Mutations in a nanobody designed against Vibrio LuxU

Target, the phosphorelay protein LuxU: MDILNKEKIERLSNEIGADNLPVLLDIFLSELSLYKKTLLEDETVDKEKYLREISHALKSSAASFGADRLCHVSIDMDARIKAGEALNPVADLEKMVQHLEETRETYQALVAK

Starting nanobody (VHH): QVQLQESGGGLVQPGGSLRLSCAASGFTSDVVSLNWVRQAPGEGREWVSSIMGKSGVTYYADSVKGRFTIARDNVKNTLYLLMDSLKSDDTAVYYCARISQSDSPDSSARISWGQGTQVTVSS

Folding the sequences together gives this model.
Amino acid sequence: MDILNKEKIERLSNEIGADNLPVLLDIFLSELSLYKKTLLEDETVDKEKYLREISHALKSSAASFGADRLCHVSIDMDARIKAGEALNPVADLEKMVQHLEETRETYQALVAK
Amino acid sequence: QVQLQESGGGLVQPGGSLRLSCAASGFTSDVVSLNWVRQAPGEGREWVSSIMGKSGVTYYADSVKGRFTIARDNVKNTLYLLMDSLKSDDTAVYYCARISQSDSPDSSARISWGQGTQVTVSS
């Protein structure tokens, strides 16, 4: 599965306006950075609960911005939670962080071209 | 299915204030972001401000930072833009835009637009 879906990104660009797309992408990337920072660095946060919350939110936001691989991971994790599966606070956290970082880096490389 | 209706625009003198509202009705899905976009005569659409659905973090264009405040009321399903220290350059039709996941099988973005409300800043 591709990390980014360029066709979805192009459709978003056409809908919001090409001049506005970079602003919306920067906002999305800022949100991904916030999620990663919270998972790794915020000692006051229940990491399992937070991982649950962002998995649910990312289903919609990653789909909307064409982040297909991150969307797929988020759908899978949200479905496991809804089926009553307890998340692994180490492995599932590392998986989410890896996909957040991979998505952010791929977007940055795309914009740099 | 989602219908957005802006209100609160009008004629105001430079330095004045207005509060725009955008009421949502109809079927709603999870919100990715709520946005204000404006269009001055003869110009393209210019992004003004956003509030993110999950984090609640707000973002502003440099041209409006410190003067405009975006807020939402989830109980009333209403988005606001509080505009202070208005300038003639703020004259535009203001639109609210809601980004959400499409119900379509391809899961592409759905952007819902309001009809717009005119803001005119003139002495």

The site lay across several helices of LuxU. It combined nonpolar target residues, including Leu12, Ile16, Val23 and Ile27, with the acidic Glu15, Glu31 and Glu53 and a stretch of small side chains at Ser60, Ser61, Ala63 and Ser64. Of the nanobody's three binding loops, CDR1 lay near target His56 and Ser60, CDR2 near Ile27, Glu31 and Glu53, and CDR3 near Leu12 and Ser64. Binder framework residues Arg45 and Trp47 made backbone hydrogen bonds with target Asn20.

Residues were numbered sequentially along each chain, without an antibody numbering scheme. All structures and outcomes were computed, and none was confirmed by experiment. Each variant was made from, and compared with, the best design so far, called the incumbent.

(1) With histidine in place of Ile111 in CDR3, predicted binding fell sharply. The isoleucine had rested against target Leu12 and Glu15, whereas the variant could not be placed reliably on LuxU. A polar ring was probably a poor substitute for an aliphatic side chain beside the target's leucine, and the starting design remained the incumbent.

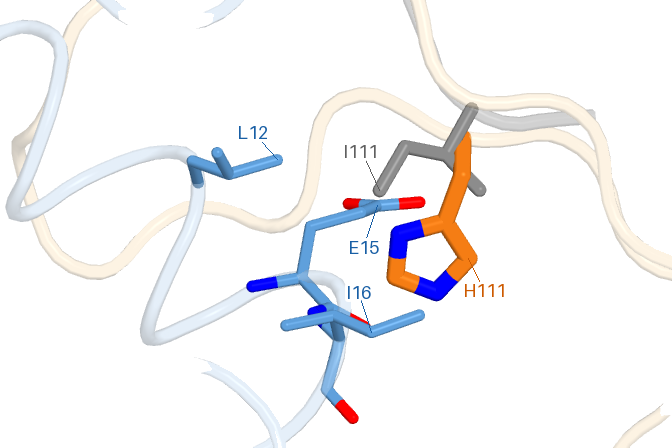
Histidine (orange) in place of binder Ile111 (gray), overlaid on the earlier pose, with target Leu12, Glu15 and Ile16 (blue). In every panel, a dashed line is a polar contact in that particular model; the discussion ignores those that don't recur across predictions.

(2) Following two mutations, threonine in place of Asp30 in CDR1 and asparagine in place of Met52 in CDR2, predicted binding was greatly reduced. Asp30 had formed a hydrogen bond with target His56, and Met52 had lain against target Ile27 and Glu31. No dependable model of the new complex emerged. Loss of the charge, loss of the long nonpolar side chain, or both could have been responsible, and neither mutation was kept.

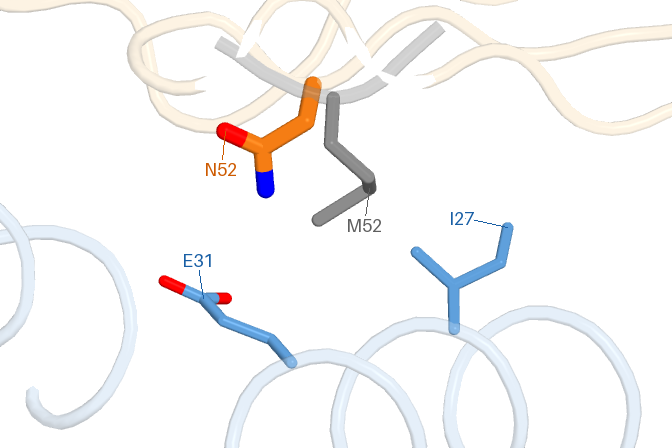
Asparagine in place of binder Met52, with target Ile27 and Glu31.

(3) When asparagine alone was introduced in place of Asp30, the complex was predicted to be much weaker. The binder's position became uncertain, and the variant was dropped. Asparagine is close to aspartate in size but neutral, which suggested that the carboxylate facing target His56 mattered in the starting design.

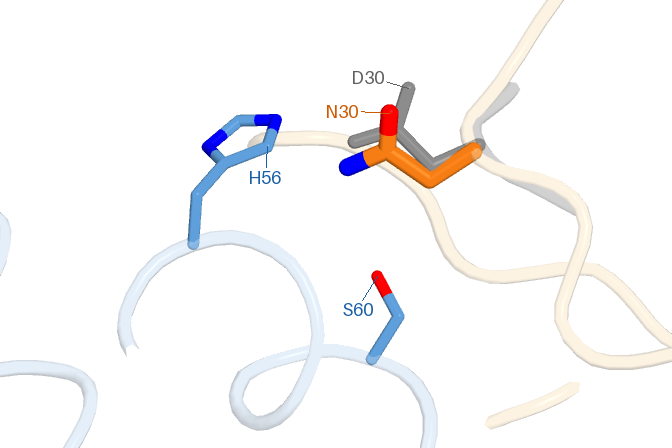
Asparagine in place of binder Asp30, overlaid on the earlier pose, with target His56 and Ser60.

(4) Leucine in place of Ser107 in CDR3 appeared to hurt predicted binding severely. The serine had only grazed target Lys8 and Ala63, yet the variant had no well-defined binding mode. Such marginal contacts did not explain the loss, although a bulkier residue may have crowded the site or altered the loop. Ser107 was retained.

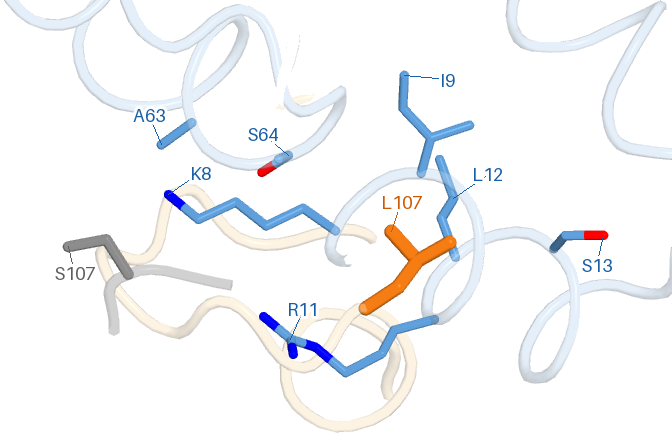
Leucine in place of binder Ser107, overlaid on the earlier pose, with target residues including Lys8, Arg11, Leu12 and Ala63.

(5) With tryptophan in place of Met52 in CDR2, predicted binding rose markedly. The tryptophan preserved the methionine's contacts with target Ile27 and Glu31, extended to Phe28, Ser61 and Phe65, and formed a hydrogen bond with Tyr35. Its broad indole ring, which carries a hydrogen-bond donor, probably filled this partly aromatic patch more completely than the slender methionine had. The variant became the incumbent.

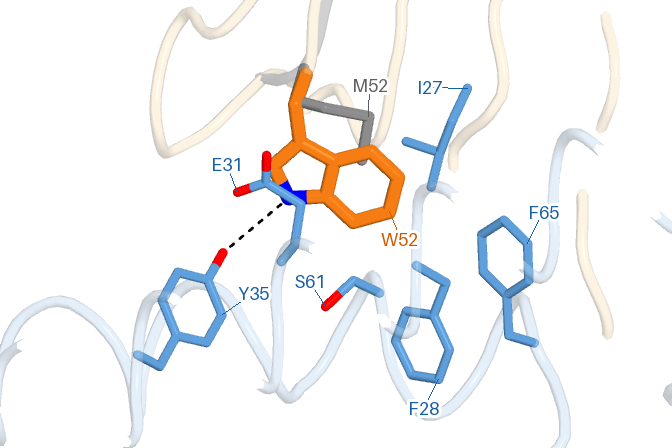
Tryptophan in place of binder Met52, with target Ile27, Phe28, Glu31, Tyr35, Ser61 and Phe65.

(6) Following the introduction of histidine in place of Tyr59 in CDR2, modelled binding was reduced. Both rings contacted target Ile27, but only tyrosine made a hydrogen bond to target Glu31. The shorter histidine presumably could not reach the carboxylate, and it was not carried forward.

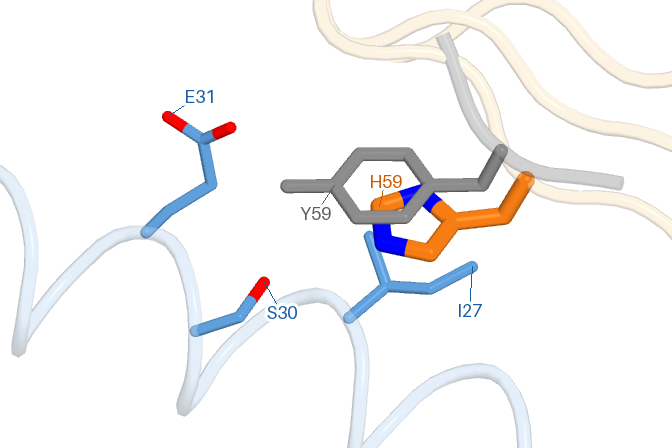
Histidine in place of binder Tyr59, with target Ile27, Ser30 and Glu31.

(7) When tryptophan was introduced in place of Pro105 in CDR3, the predicted strength of the complex was about the same. The proline had made no consistent contact with LuxU. The tryptophan reached target Met1, His72 and Ile75 and made a backbone hydrogen bond with Lys8. These added contacts outside the main site brought no evident benefit, perhaps because the loop also lost the rigidity of proline. The incumbent was unchanged.

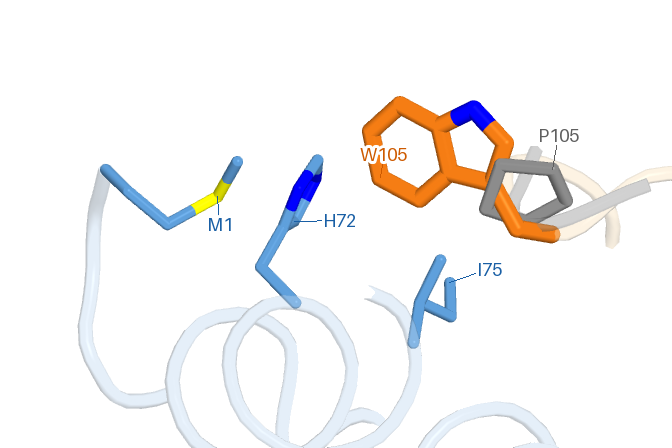
Tryptophan in place of binder Pro105, with target Met1, His72 and Ile75.

(8) Serine in place of Ala109, together with tyrosine in place of Ile111, appeared to weaken predicted binding greatly. In the incumbent's CDR3, Ala109 had sat against target Ser64, and Ile111 against target Glu15 and Ile16. The variant yielded no trustworthy arrangement and was discarded. As in variant 1, a polar ring at position 111 may have fitted poorly, but its effect could not be separated from that of the serine.

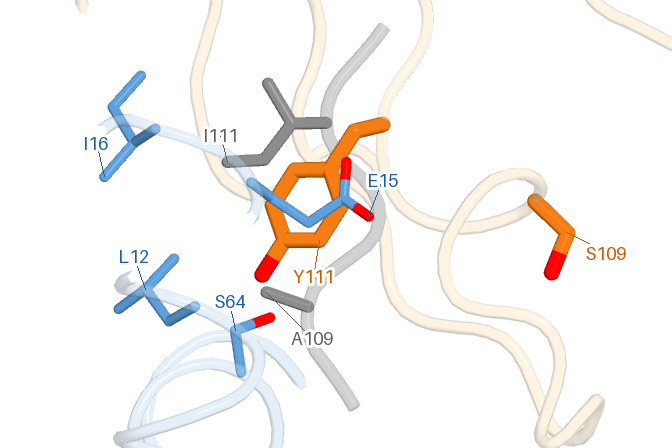
Tyrosine in place of binder Ile111 and serine in place of Ala109, with target Leu12, Glu15, Ile16 and Ser64.

(9) With leucine in place of Trp52, predicted binding fell steeply. The tryptophan had spanned the patch from target Ile27 to Phe65 and bonded to Tyr35, whereas the leucine variant could not be positioned with confidence. Nonpolar character alone therefore seemed insufficient, since leucine lacks the reach, flat face and donor group of an indole. Trp52 stayed.

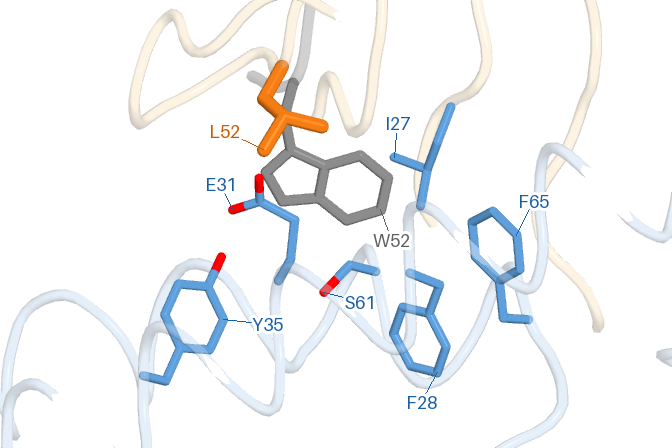
Leucine in place of binder Trp52, overlaid on the earlier pose, with target Ile27, Phe28, Glu31, Tyr35, Ser61 and Phe65.

(10) Following two CDR3 mutations, leucine in place of Ile99 and valine in place of Gln101, predicted binding was enhanced. Ile99 had only brushed target Leu24 and Ser64, while leucine packed against target Leu12 and Phe65. Valine kept the glutamine's contacts with target Ser60 and Ala63 and added Ser64. Further along the loop, binder Ala109 gained contact with target Leu12, and binder Ile111 gained a backbone hydrogen bond with target Glu15. The loop seemed to fit more closely, although neither mutation could be credited alone. Both passed into the new incumbent.

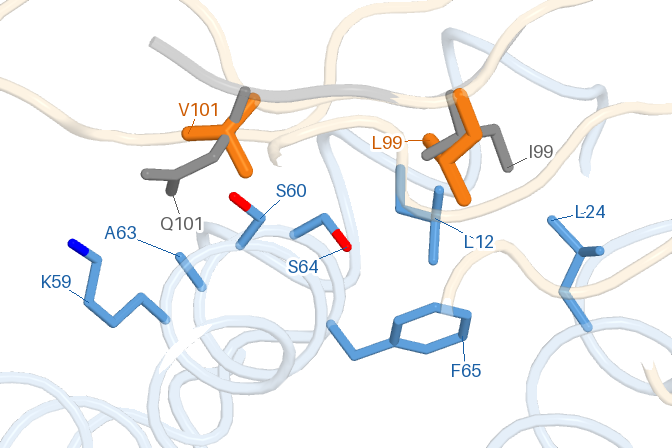
Valine in place of binder Gln101 and leucine in place of Ile99, with target residues including Leu12, Ser60, Ala63, Ser64 and Phe65.

(11) When aspartate was introduced in place of Val31 in CDR1, the modelled complex was far weaker. The valine had no stable partner on LuxU, and the aspartate both touched and hydrogen-bonded to target His56. Binder Arg45 also gained a hydrogen bond to the backbone of target Glu15, and binder Ile111 met target Leu12. However, binder Val32 lost its packing against target Ser60 and Ser61, and binder Lys54 lost its salt bridge with target Glu53. Engaging His56 from this position may have pulled the loops out of a better arrangement. Val31 was kept.

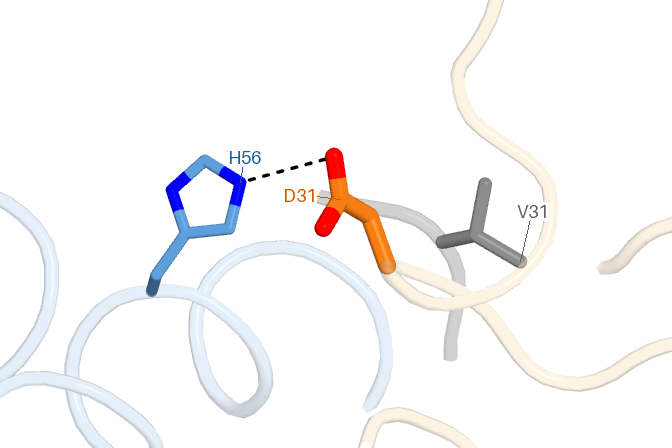
Aspartate in place of binder Val31, with the earlier binder overlaid on the new pose beside target His56.

(12) Valine in place of Arg110 in CDR3 appeared to hurt predicted binding. Both residues made only glancing contact with target Glu15, so the contacts offered no explanation. Loss of a positive charge near that glutamate, or a change in loop shape, may have contributed. The mutation was set aside.

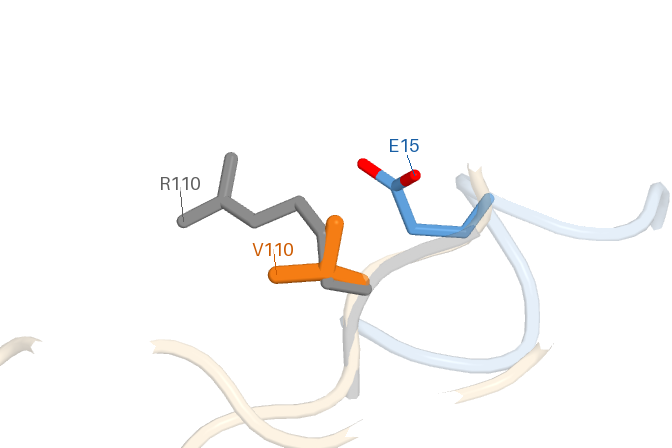
Valine in place of binder Arg110, with target Glu15.

(13) With tryptophan in place of Tyr59, computed binding fell sharply. The tyrosine had contacted target Ile27 and Ser30 and hydrogen-bonded to Glu31, whereas tryptophan lay against Val23 and Ile27 without that bond. Binder Arg45 and Trp47 lost their backbone hydrogen bonds with target Asn20, and Trp47 exchanged target Ile27 for Leu24. Binder Ser29 gained a backbone hydrogen bond with target Ser60, and binder Lys54 reached target His56. The larger ring seemed to have displaced the nanobody unfavorably, and the incumbent stood.

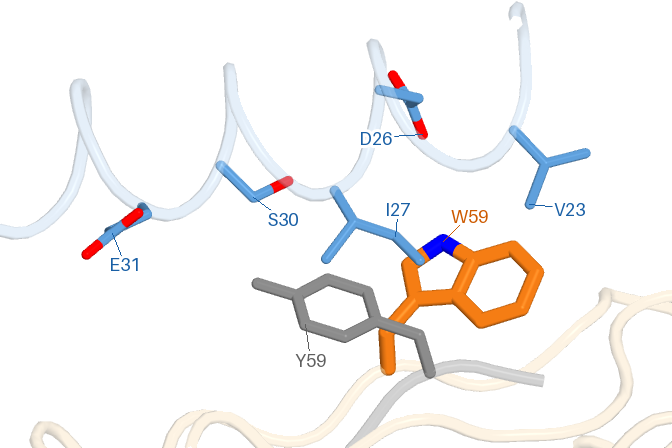
Tryptophan in place of binder Tyr59, with target Val23, Asp26, Ile27, Ser30 and Glu31.

(14) Following the introduction of valine in place of Tyr59, predicted binding was greatly reduced. No reliable binding mode was found, and tyrosine was again retained. Taken with the histidine and tryptophan variants, this suggested that the position needed both a suitably sized ring against target Ile27 and a hydroxyl within reach of Glu31.

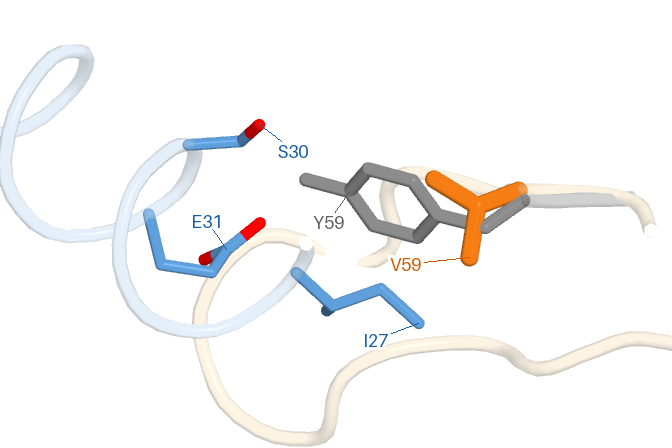
Valine in place of binder Tyr59, overlaid on the earlier pose, with target Ile27, Ser30 and Glu31.

(15) When methionine was restored in place of Trp52 and glutamine in place of Val101, the complex was predicted to be much weaker. Methionine still touched target Ile27 and Glu31 but did not reach Phe65. Glutamine gained a hydrogen bond to target Ser60 but lost contact with Ser64. The contact of binder Ala109 with target Leu12 disappeared, as did the backbone hydrogen bond of binder Ile111 with target Glu15. The result agreed with variants 5 and 10 without showing each reversion's share, and neither was adopted.

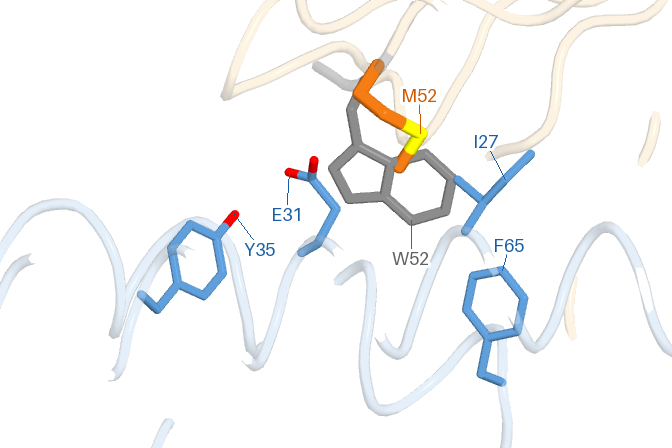
Methionine in place of binder Trp52, with target Ile27, Glu31, Tyr35 and Phe65.

(16) Phenylalanine in place of Lys54 in CDR2 appeared to help predicted binding. The lysine had lain along target Tyr35, Glu53 and Ala57, forming a salt bridge with Glu53. Phenylalanine gave up the salt bridge but preserved the packing and extended it to target Tyr50 and Ile54. Covering this largely nonpolar patch with a ring was probably worth more than the charge pair. The variant became the incumbent.

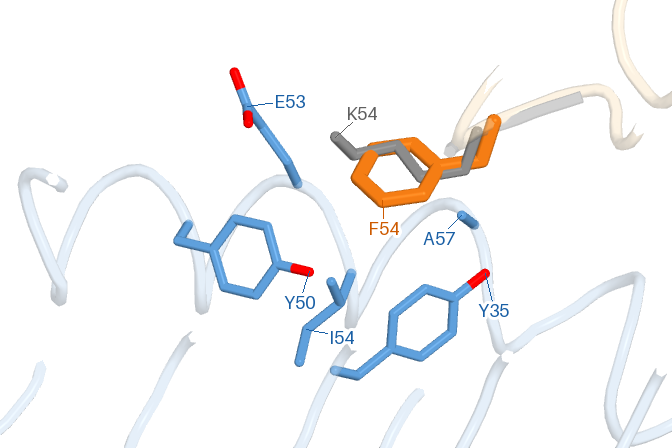
Phenylalanine in place of binder Lys54, with target Tyr35, Tyr50, Glu53, Ile54 and Ala57.

Variant 16 was the best design overall and differed from the start by Trp52, Phe54, Leu99 and Val101. Its interface was modelled with confidence, and its predicted binding was far better than that of the starting nanobody.

Final nanobody: QVQLQESGGGLVQPGGSLRLSCAASGFTSDVVSLNWVRQAPGEGREWVSSIWGFSGVTYYADSVKGRFTIARDNVKNTLYLLMDSLKSDDTAVYYCARLSVSDSPDSSARISWGQGTQVTVSS

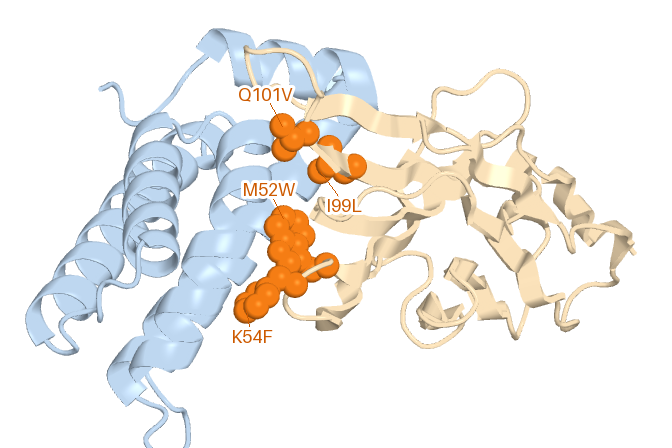
The final complex, with LuxU in pale blue, the nanobody in pale orange and the side chains that differ from the start as orange spheres.

Against LuxU, the predictions favored an aromatic CDR2: tryptophan at 52 against target Ile27, Phe28, Tyr35 and Phe65, phenylalanine at 54 beside target Tyr35 and Tyr50, and tyrosine at 59 bonded to target Glu31. In CDR3 they favored aliphatic side chains, with Leu99 and Val101 as a pair facing target Phe65, Ser60 and Ala63, and Ala109 and Ile111 along target Leu12, Glu15 and Ile16. The best design also preserved the packing of binder Val32 on target Ser60 and Ser61 and the framework's hydrogen bonds with target Asn20.

The predictions argued against shorter side chains at binder position 52, replacement of Tyr59, polar rings at 111 and aspartate at 31. They also favored leaving Asp30, Ser107 and Arg110 alone, although the last two hardly touched the target. Overall, they favored fuller packing on the nonpolar patches of the main site over added peripheral contacts or hydrogen bonds gained at the expense of existing contacts.